# Reading a minibinder interface on a Mut7-C domain protein

The starting design was a 92-residue minibinder against a ubiquitin Mut7-C domain-containing protein from candidate division MSBL1.

Target sequence: MTVELKLFGDLKIKSPISEKRNGYPAISKSDLSKARTGKDLIKIHGINRAEIGHFFLNGKFAKLEDELRDGDSLTVFPRNMLMPCFY

Starting binder: SLYFYLKNMFDNLIEMFGAGAISEDSFKRLVKEKAKELIKHYKNISKKEVRRAYKNLMNEFDEKTKNISKDKRIVLKKEFKKIFKSLLKAAN

Predicted complex (target, then binder):
Amino acid sequence: MTVELKLFGDLKIKSPISEKRNGYPAISKSDLSKARTGKDLIKIHGINRAEIGHFFLNGKFAKLEDELRDGDSLTVFPRNMLMPCFY
Amino acid sequence: SLYFYLKNMFDNLIEMFGAGAISEDSFKRLVKEKAKELIKHYKNISKKEVRRAYKNLMNEFDEKTKNISKDKRIVLKKEFKKIFKSLLKAAN
């Protein structure tokens, strides 16, 4: 059972894929046997909750506590990506 | 400056929506949320600055979206125009 994880912006460094392209998300597959929720998944990838600006499950706003199913697609948008003038 | 903030925000919104990472409805909600935050944060926005930023950013739109489907480009353009309309309404 797997889920797709899409990481944007500075979060791309946390993806296990070797090639990262400007202007494109880093997309990887993860095994649900070790991550039952989005919270588990970001922890496995070393992503701190404070680094997250927005989280989407299958294209829709979601909570990190929502349970994951086989074939789900998660998107994590960094906190600073839409508000760079605040940093 | 307003221009540099909007340029960075638009580039990131184009990447996010263009990649198919969020639904159209969630994208519209996100844009509305960020427009409100922008207006709240920038208290002394002039109408002249808004119009200049709009002209510059929309002149770049076709090149920035050339690899994005027509349907998604239409949505992006409409949502960017909504941001500018909201800024103009709030501006001095």

The binder presented two helices and their connecting loop. These covered the target's strand residues Phe8, His54, Phe56, Thr75 and Phe77, its loop residues Gly59 and Phe61, and its tail from Met81 to Phe86. All structures and shifts in binding described here came from computation, not experiment.

## 1. Met16Gln

Met16Gln, in helix 1, was predicted to be very harmful. Methionine had rested against the target's Phe56 and Phe77, whereas the mutant could not be placed reliably. A polar amide probably suited this aromatic surface poorly.

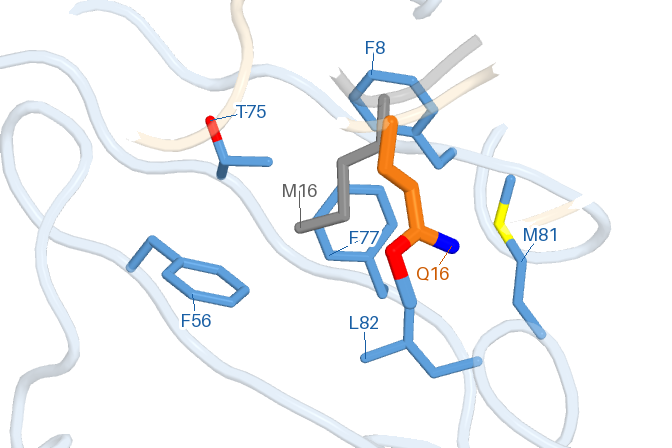
Met16Gln near target Phe56 and Phe77, with the old side chain gray, the new one orange and target residues blue. Dashes in these pictures mark polar contacts in a single prediction; the discussion ignores those that don't recur across predictions.

## 2. Ser26Met/Arg29Leu

With Ser26Met/Arg29Leu in helix 2, predicted affinity fell steeply. Both original residues had touched target Phe61, and Ser26 had hydrogen-bonded to the backbone of target Gly59. Methionine lacks the hydroxyl for such a bond, but no dependable complex emerged, and neither change could be blamed alone.

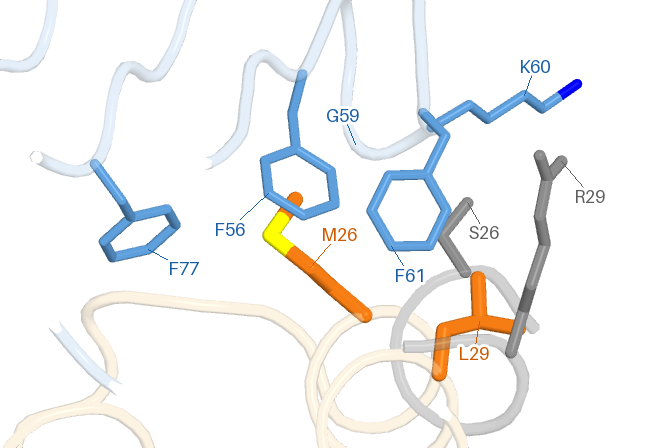
Ser26Met/Arg29Leu beside target Gly59 and Phe61.

## 3. Leu13Arg/Arg29Ala

The predicted effect of Leu13Arg/Arg29Ala was strongly negative. Leu13, in helix 1, had met target Leu82, while Arg29 had lain against target Phe61. The mutant's position was uncertain. Either a charge at a hydrophobic contact or the shortening of residue 29 could have been responsible.

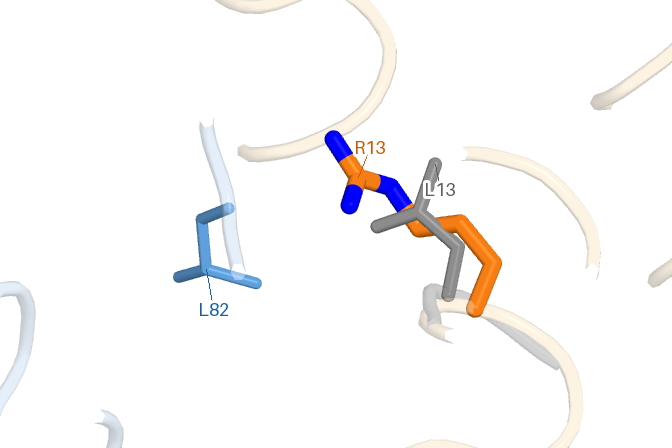
Leu13Arg next to target Leu82.

## 4. Asn12Glu

Asn12Glu, in helix 1, raised predicted affinity greatly. Asparagine had touched target Met81 and hydrogen-bonded to its backbone. Glutamate kept the touch but bonded to the backbone of target Leu82, while binder Tyr5 gained a bond to target Met83 and binder Asn8 lost its bond to target Met81. The longer side chain, a good acceptor for backbone NH groups, may have seated the tail better. This mutant became the parent sequence.

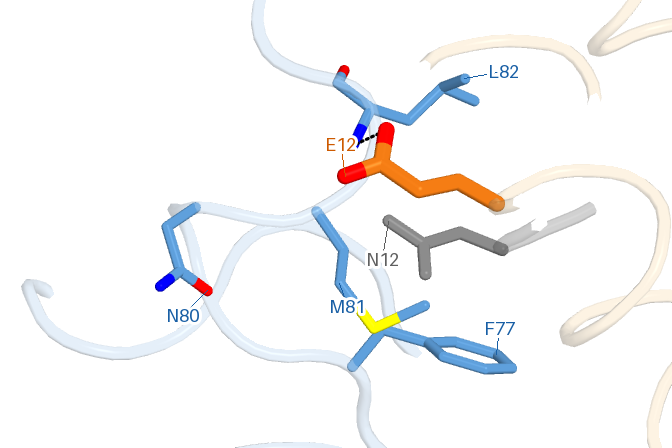
Asn12Glu beside target Met81 and Leu82.

## 5. Asn8Tyr

Predicted affinity decreased with Asn8Tyr, in helix 1. Neither side chain made lasting contact with the target. Binder Lys34 and Glu37 lost hydrogen bonds to the backbone of target Met83 and Cys85, respectively, suggesting an indirect disturbance of the tail.

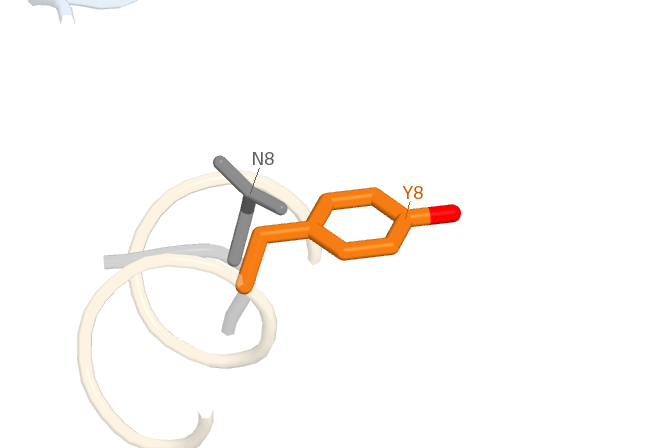
Asn8Tyr, with no target residue close enough to be drawn.

## 6. Ala21Glu/Glu37Lys

Ala21Glu/Glu37Lys was predicted to do great harm. In the binder's loop, Ala21 had nestled against target Phe8 and Thr75; glutamate traded this for a salt bridge with target Lys6. In helix 2, lysine lost Glu37's contacts with target Pro84 and Cys85. The new ion pair apparently could not offset the combined losses.

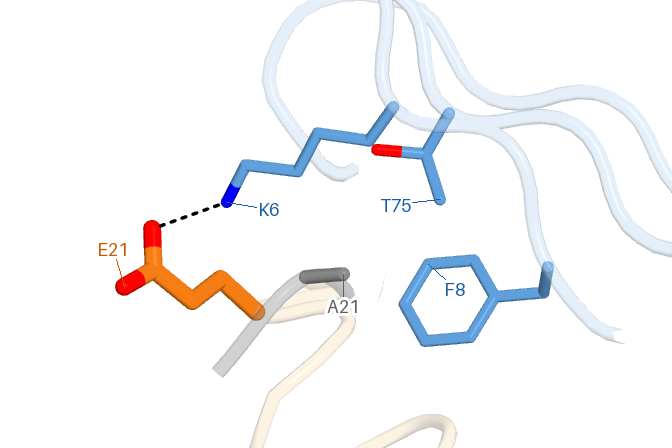
Ala21Glu among target Lys6, Phe8 and Thr75.

## 7. Ala19Ser/Lys34His

Predicted affinity rose with Ala19Ser/Lys34His. Serine, in helix 1, kept alanine's contact with target Phe8. Histidine, in helix 2, still touched target Leu82 and exchanged lysine's hydrogen bond to target Met83 for packing against target Pro84. Binder Tyr5 also gained contact with target Met83, Pro84 and Phe86. Closer packing along the tail may have helped, although neither change was tested alone. Both entered the parent sequence.

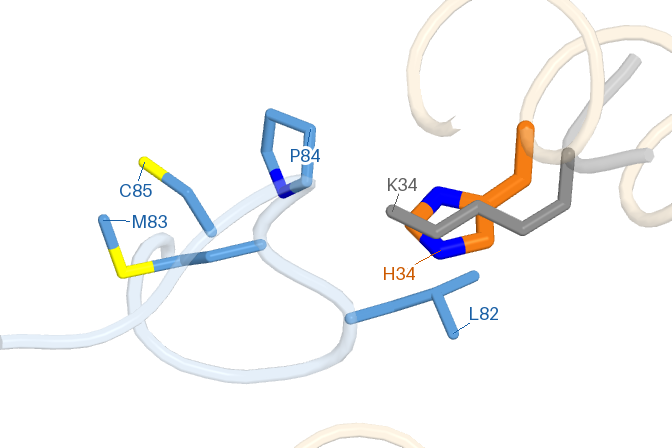
Lys34His beside target Leu82, Met83 and Pro84.

## 8. Glu37Trp

For Glu37Trp, in helix 2, the predicted effect was strongly negative. Glutamate had only grazed target Pro84, whereas tryptophan lay against both Pro84 and Phe86. However, binder Tyr5 lost its hold on target Met83 and Phe86. The large ring may have gained its contacts at the expense of more useful ones.

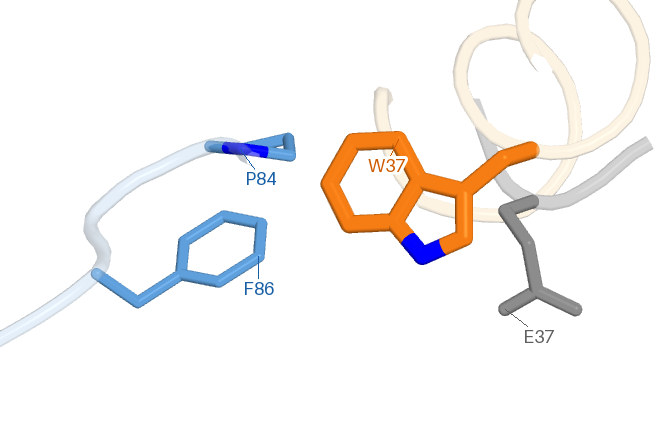
Glu37Trp against target Pro84 and Phe86.

## 9. Asn8Asp

Asn8Asp was predicted to be harmful. In the current parent sequence, this helix 1 asparagine touched target Phe86. Aspartate did not, and binder Tyr5 and His34 also lost some tail contacts. As with tyrosine here, the cost may have come through the tail's arrangement.

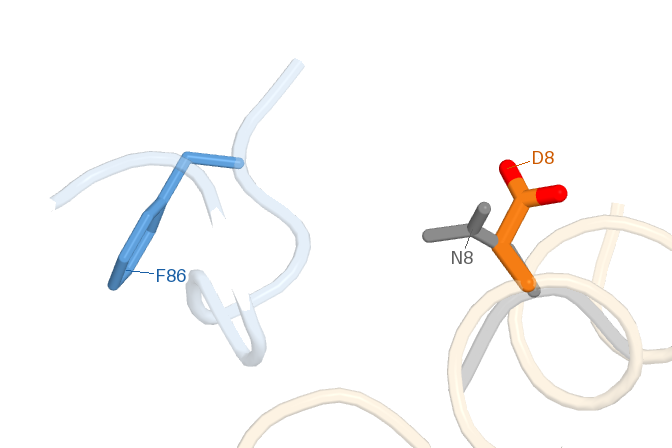
Asn8Asp near target Phe86.

## 10. Ala21Gly

Ala21Gly, in the loop, sharply decreased predicted affinity. Glycine made a backbone hydrogen bond to target Thr75 but lost alanine's packing against that residue and target Phe8. The methyl group probably filled a small space and steadied the loop, consistent with the earlier glutamate mutant.

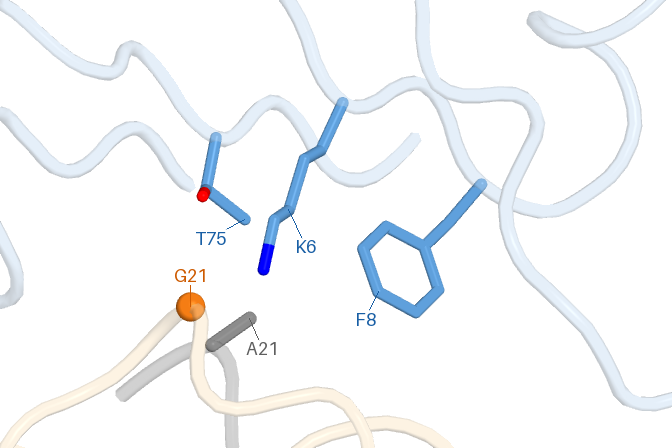
Ala21Gly near target Phe8 and Thr75.

## 11. Ile22Phe

Predicted affinity fell a long way with Ile22Phe, also in the loop. Isoleucine had fitted against target Phe56 and Phe77, but the mutant had no trustworthy placement. Since both side chains are hydrophobic, size or shape was the likelier problem.

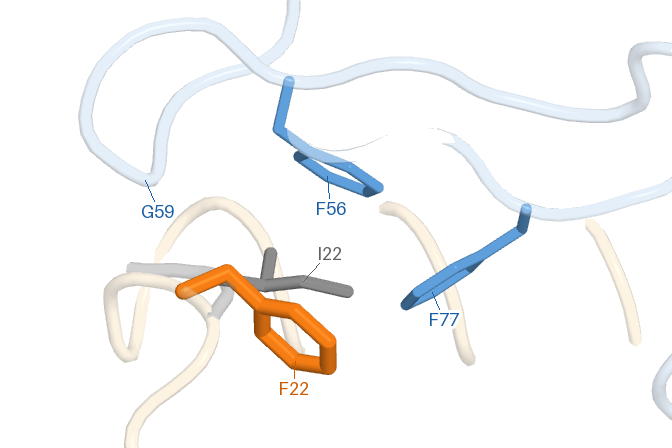
Ile22Phe facing target Phe56 and Phe77.

## 12. Glu12His/Arg29Pro

Glu12His/Arg29Pro had a large negative predicted effect. Histidine still touched target Met81 but lacked glutamate's bond to target Leu82. Proline scarcely reached target Phe61, which arginine had lain against, and may have distorted helix 2. Either change could have accounted for the decline.

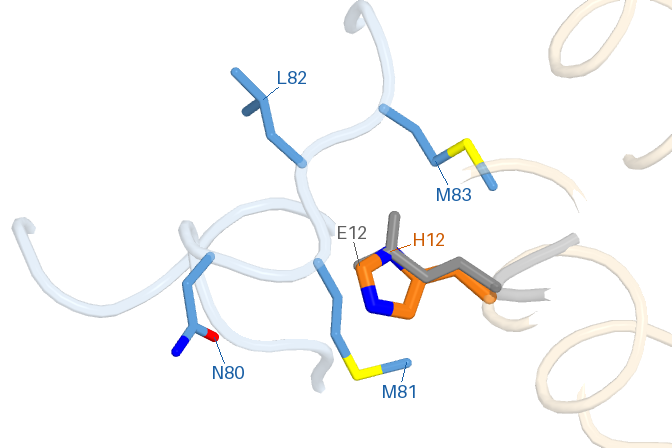
Glu12His beside target Met81 and Leu82.

## 13. Tyr5Glu

Tyr5Glu, in helix 1, was predicted to be highly harmful. Tyrosine had stretched along target Met83 to Phe86 and hydrogen-bonded to the Met83 backbone. Glutamate bonded to the backbone of target Cys85 instead and touched only Cys85 and Phe86. The broad ring probably supported the tail better than a flexible, charged side chain.

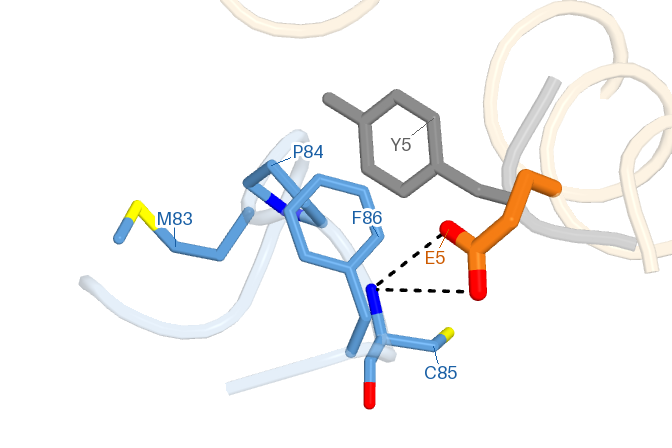
Tyr5Glu along target Met83, Pro84, Cys85 and Phe86.

## 14. Leu13Ile/Glu33Lys

Predicted affinity decreased greatly with Leu13Ile/Glu33Lys. Isoleucine retained leucine's contact with target Leu82, while in helix 2 lysine lost glutamate's faint touch on target Phe61. These small local differences did not explain the outcome, although binder Tyr5 also lost much of its tail packing.

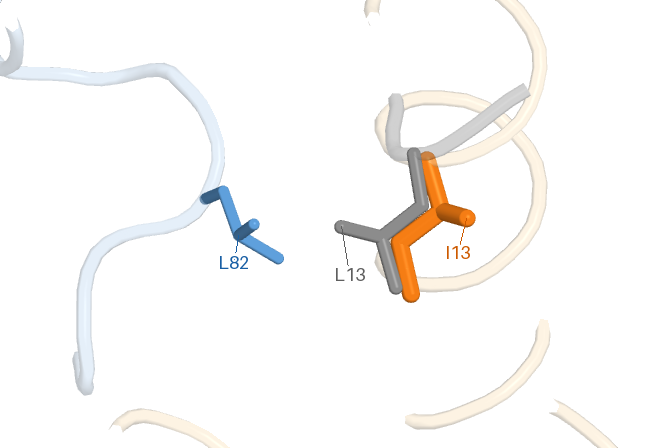
Leu13Ile next to target Leu82.

## 15. Glu12Gly/Glu33Lys

Glu12Gly/Glu33Lys also sent predicted affinity far down. Glycine lost glutamate's bond to target Leu82 and hardly reached target Met81. Lys33 brushed target His54 instead of Phe61, and binder Tyr5 lost its bond to target Met83. Removing Glu12 was a plausible cause, but Glu33Lys, shared with the previous mutant, could also have mattered.

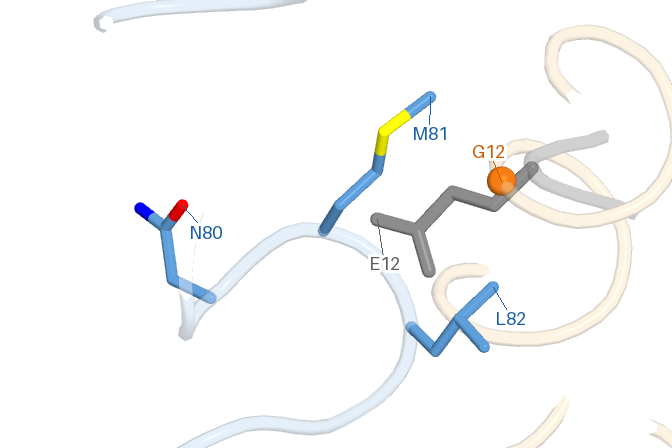
Glu12Gly near target Met81 and Leu82.

## 16. Arg29Lys

The predicted effect of Arg29Lys, in helix 2, was negative. Both residues lay against target Phe61, so the contacts offered no explanation. Arginine's flat guanidinium group may suit an aromatic ring better than lysine's amine does.

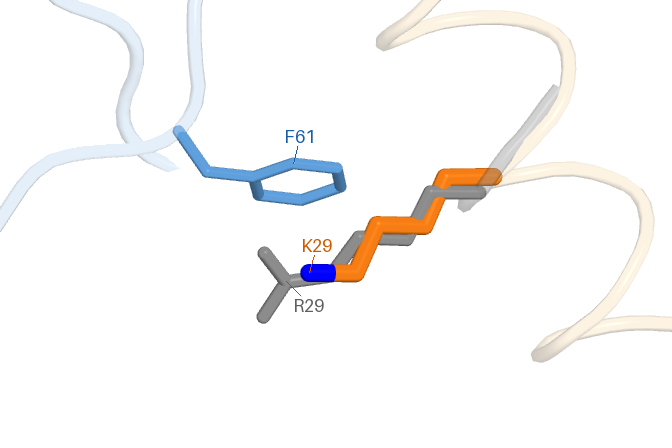
Arg29Lys against target Phe61.

## What the target wanted from a binder

The best design was mutant 7, carrying Asn12Glu/Ala19Ser/Lys34His. Its predicted affinity was far above that of the start, and its interface was modelled with confidence.

Final binder: SLYFYLKNMFDELIEMFGSGAISEDSFKRLVKEHAKELIKHYKNISKKEVRRAYKNLMNEFDEKTKNISKDKRIVLKKEFKKIFKSLLKAAN

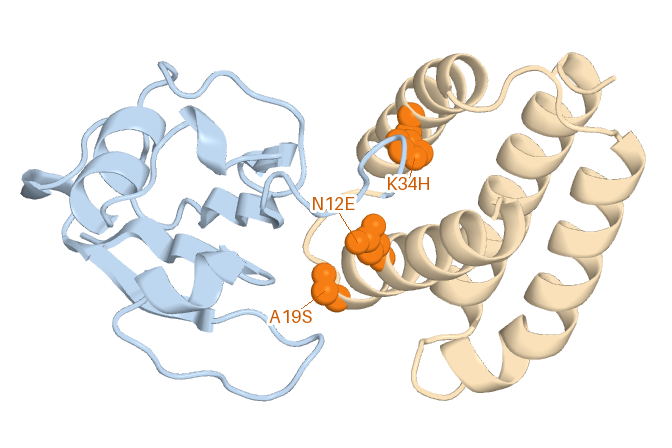
The final complex, with the target pale blue, the binder pale orange and side chains that differ from the start as orange spheres.

Over the target's aromatic strand surface, the predictions favored well-fitted nonpolar side chains on the binder: Met16 and Ile22 at Phe77, and the small Ala21 at Phe8 and Thr75. At the target's Gly59 and Phe61, the best design kept Ser23 and Ser26 for backbone hydrogen bonds, and long, flat-ended Arg29 was preferred to lysine.

Along the target's tail, the predictions favored an aromatic Tyr5, a hydrogen-bond-accepting Glu12 and a neutral Asn8 on the binder, with Leu13 retained at target Leu82. Binder Ser19 and His34 were supported only as a pair.

The predictions argued against glutamine at binder position 16, glycine at 21, bulky rings at 22 or 37, and new contacts that came at the cost of Tyr5's hold on the tail.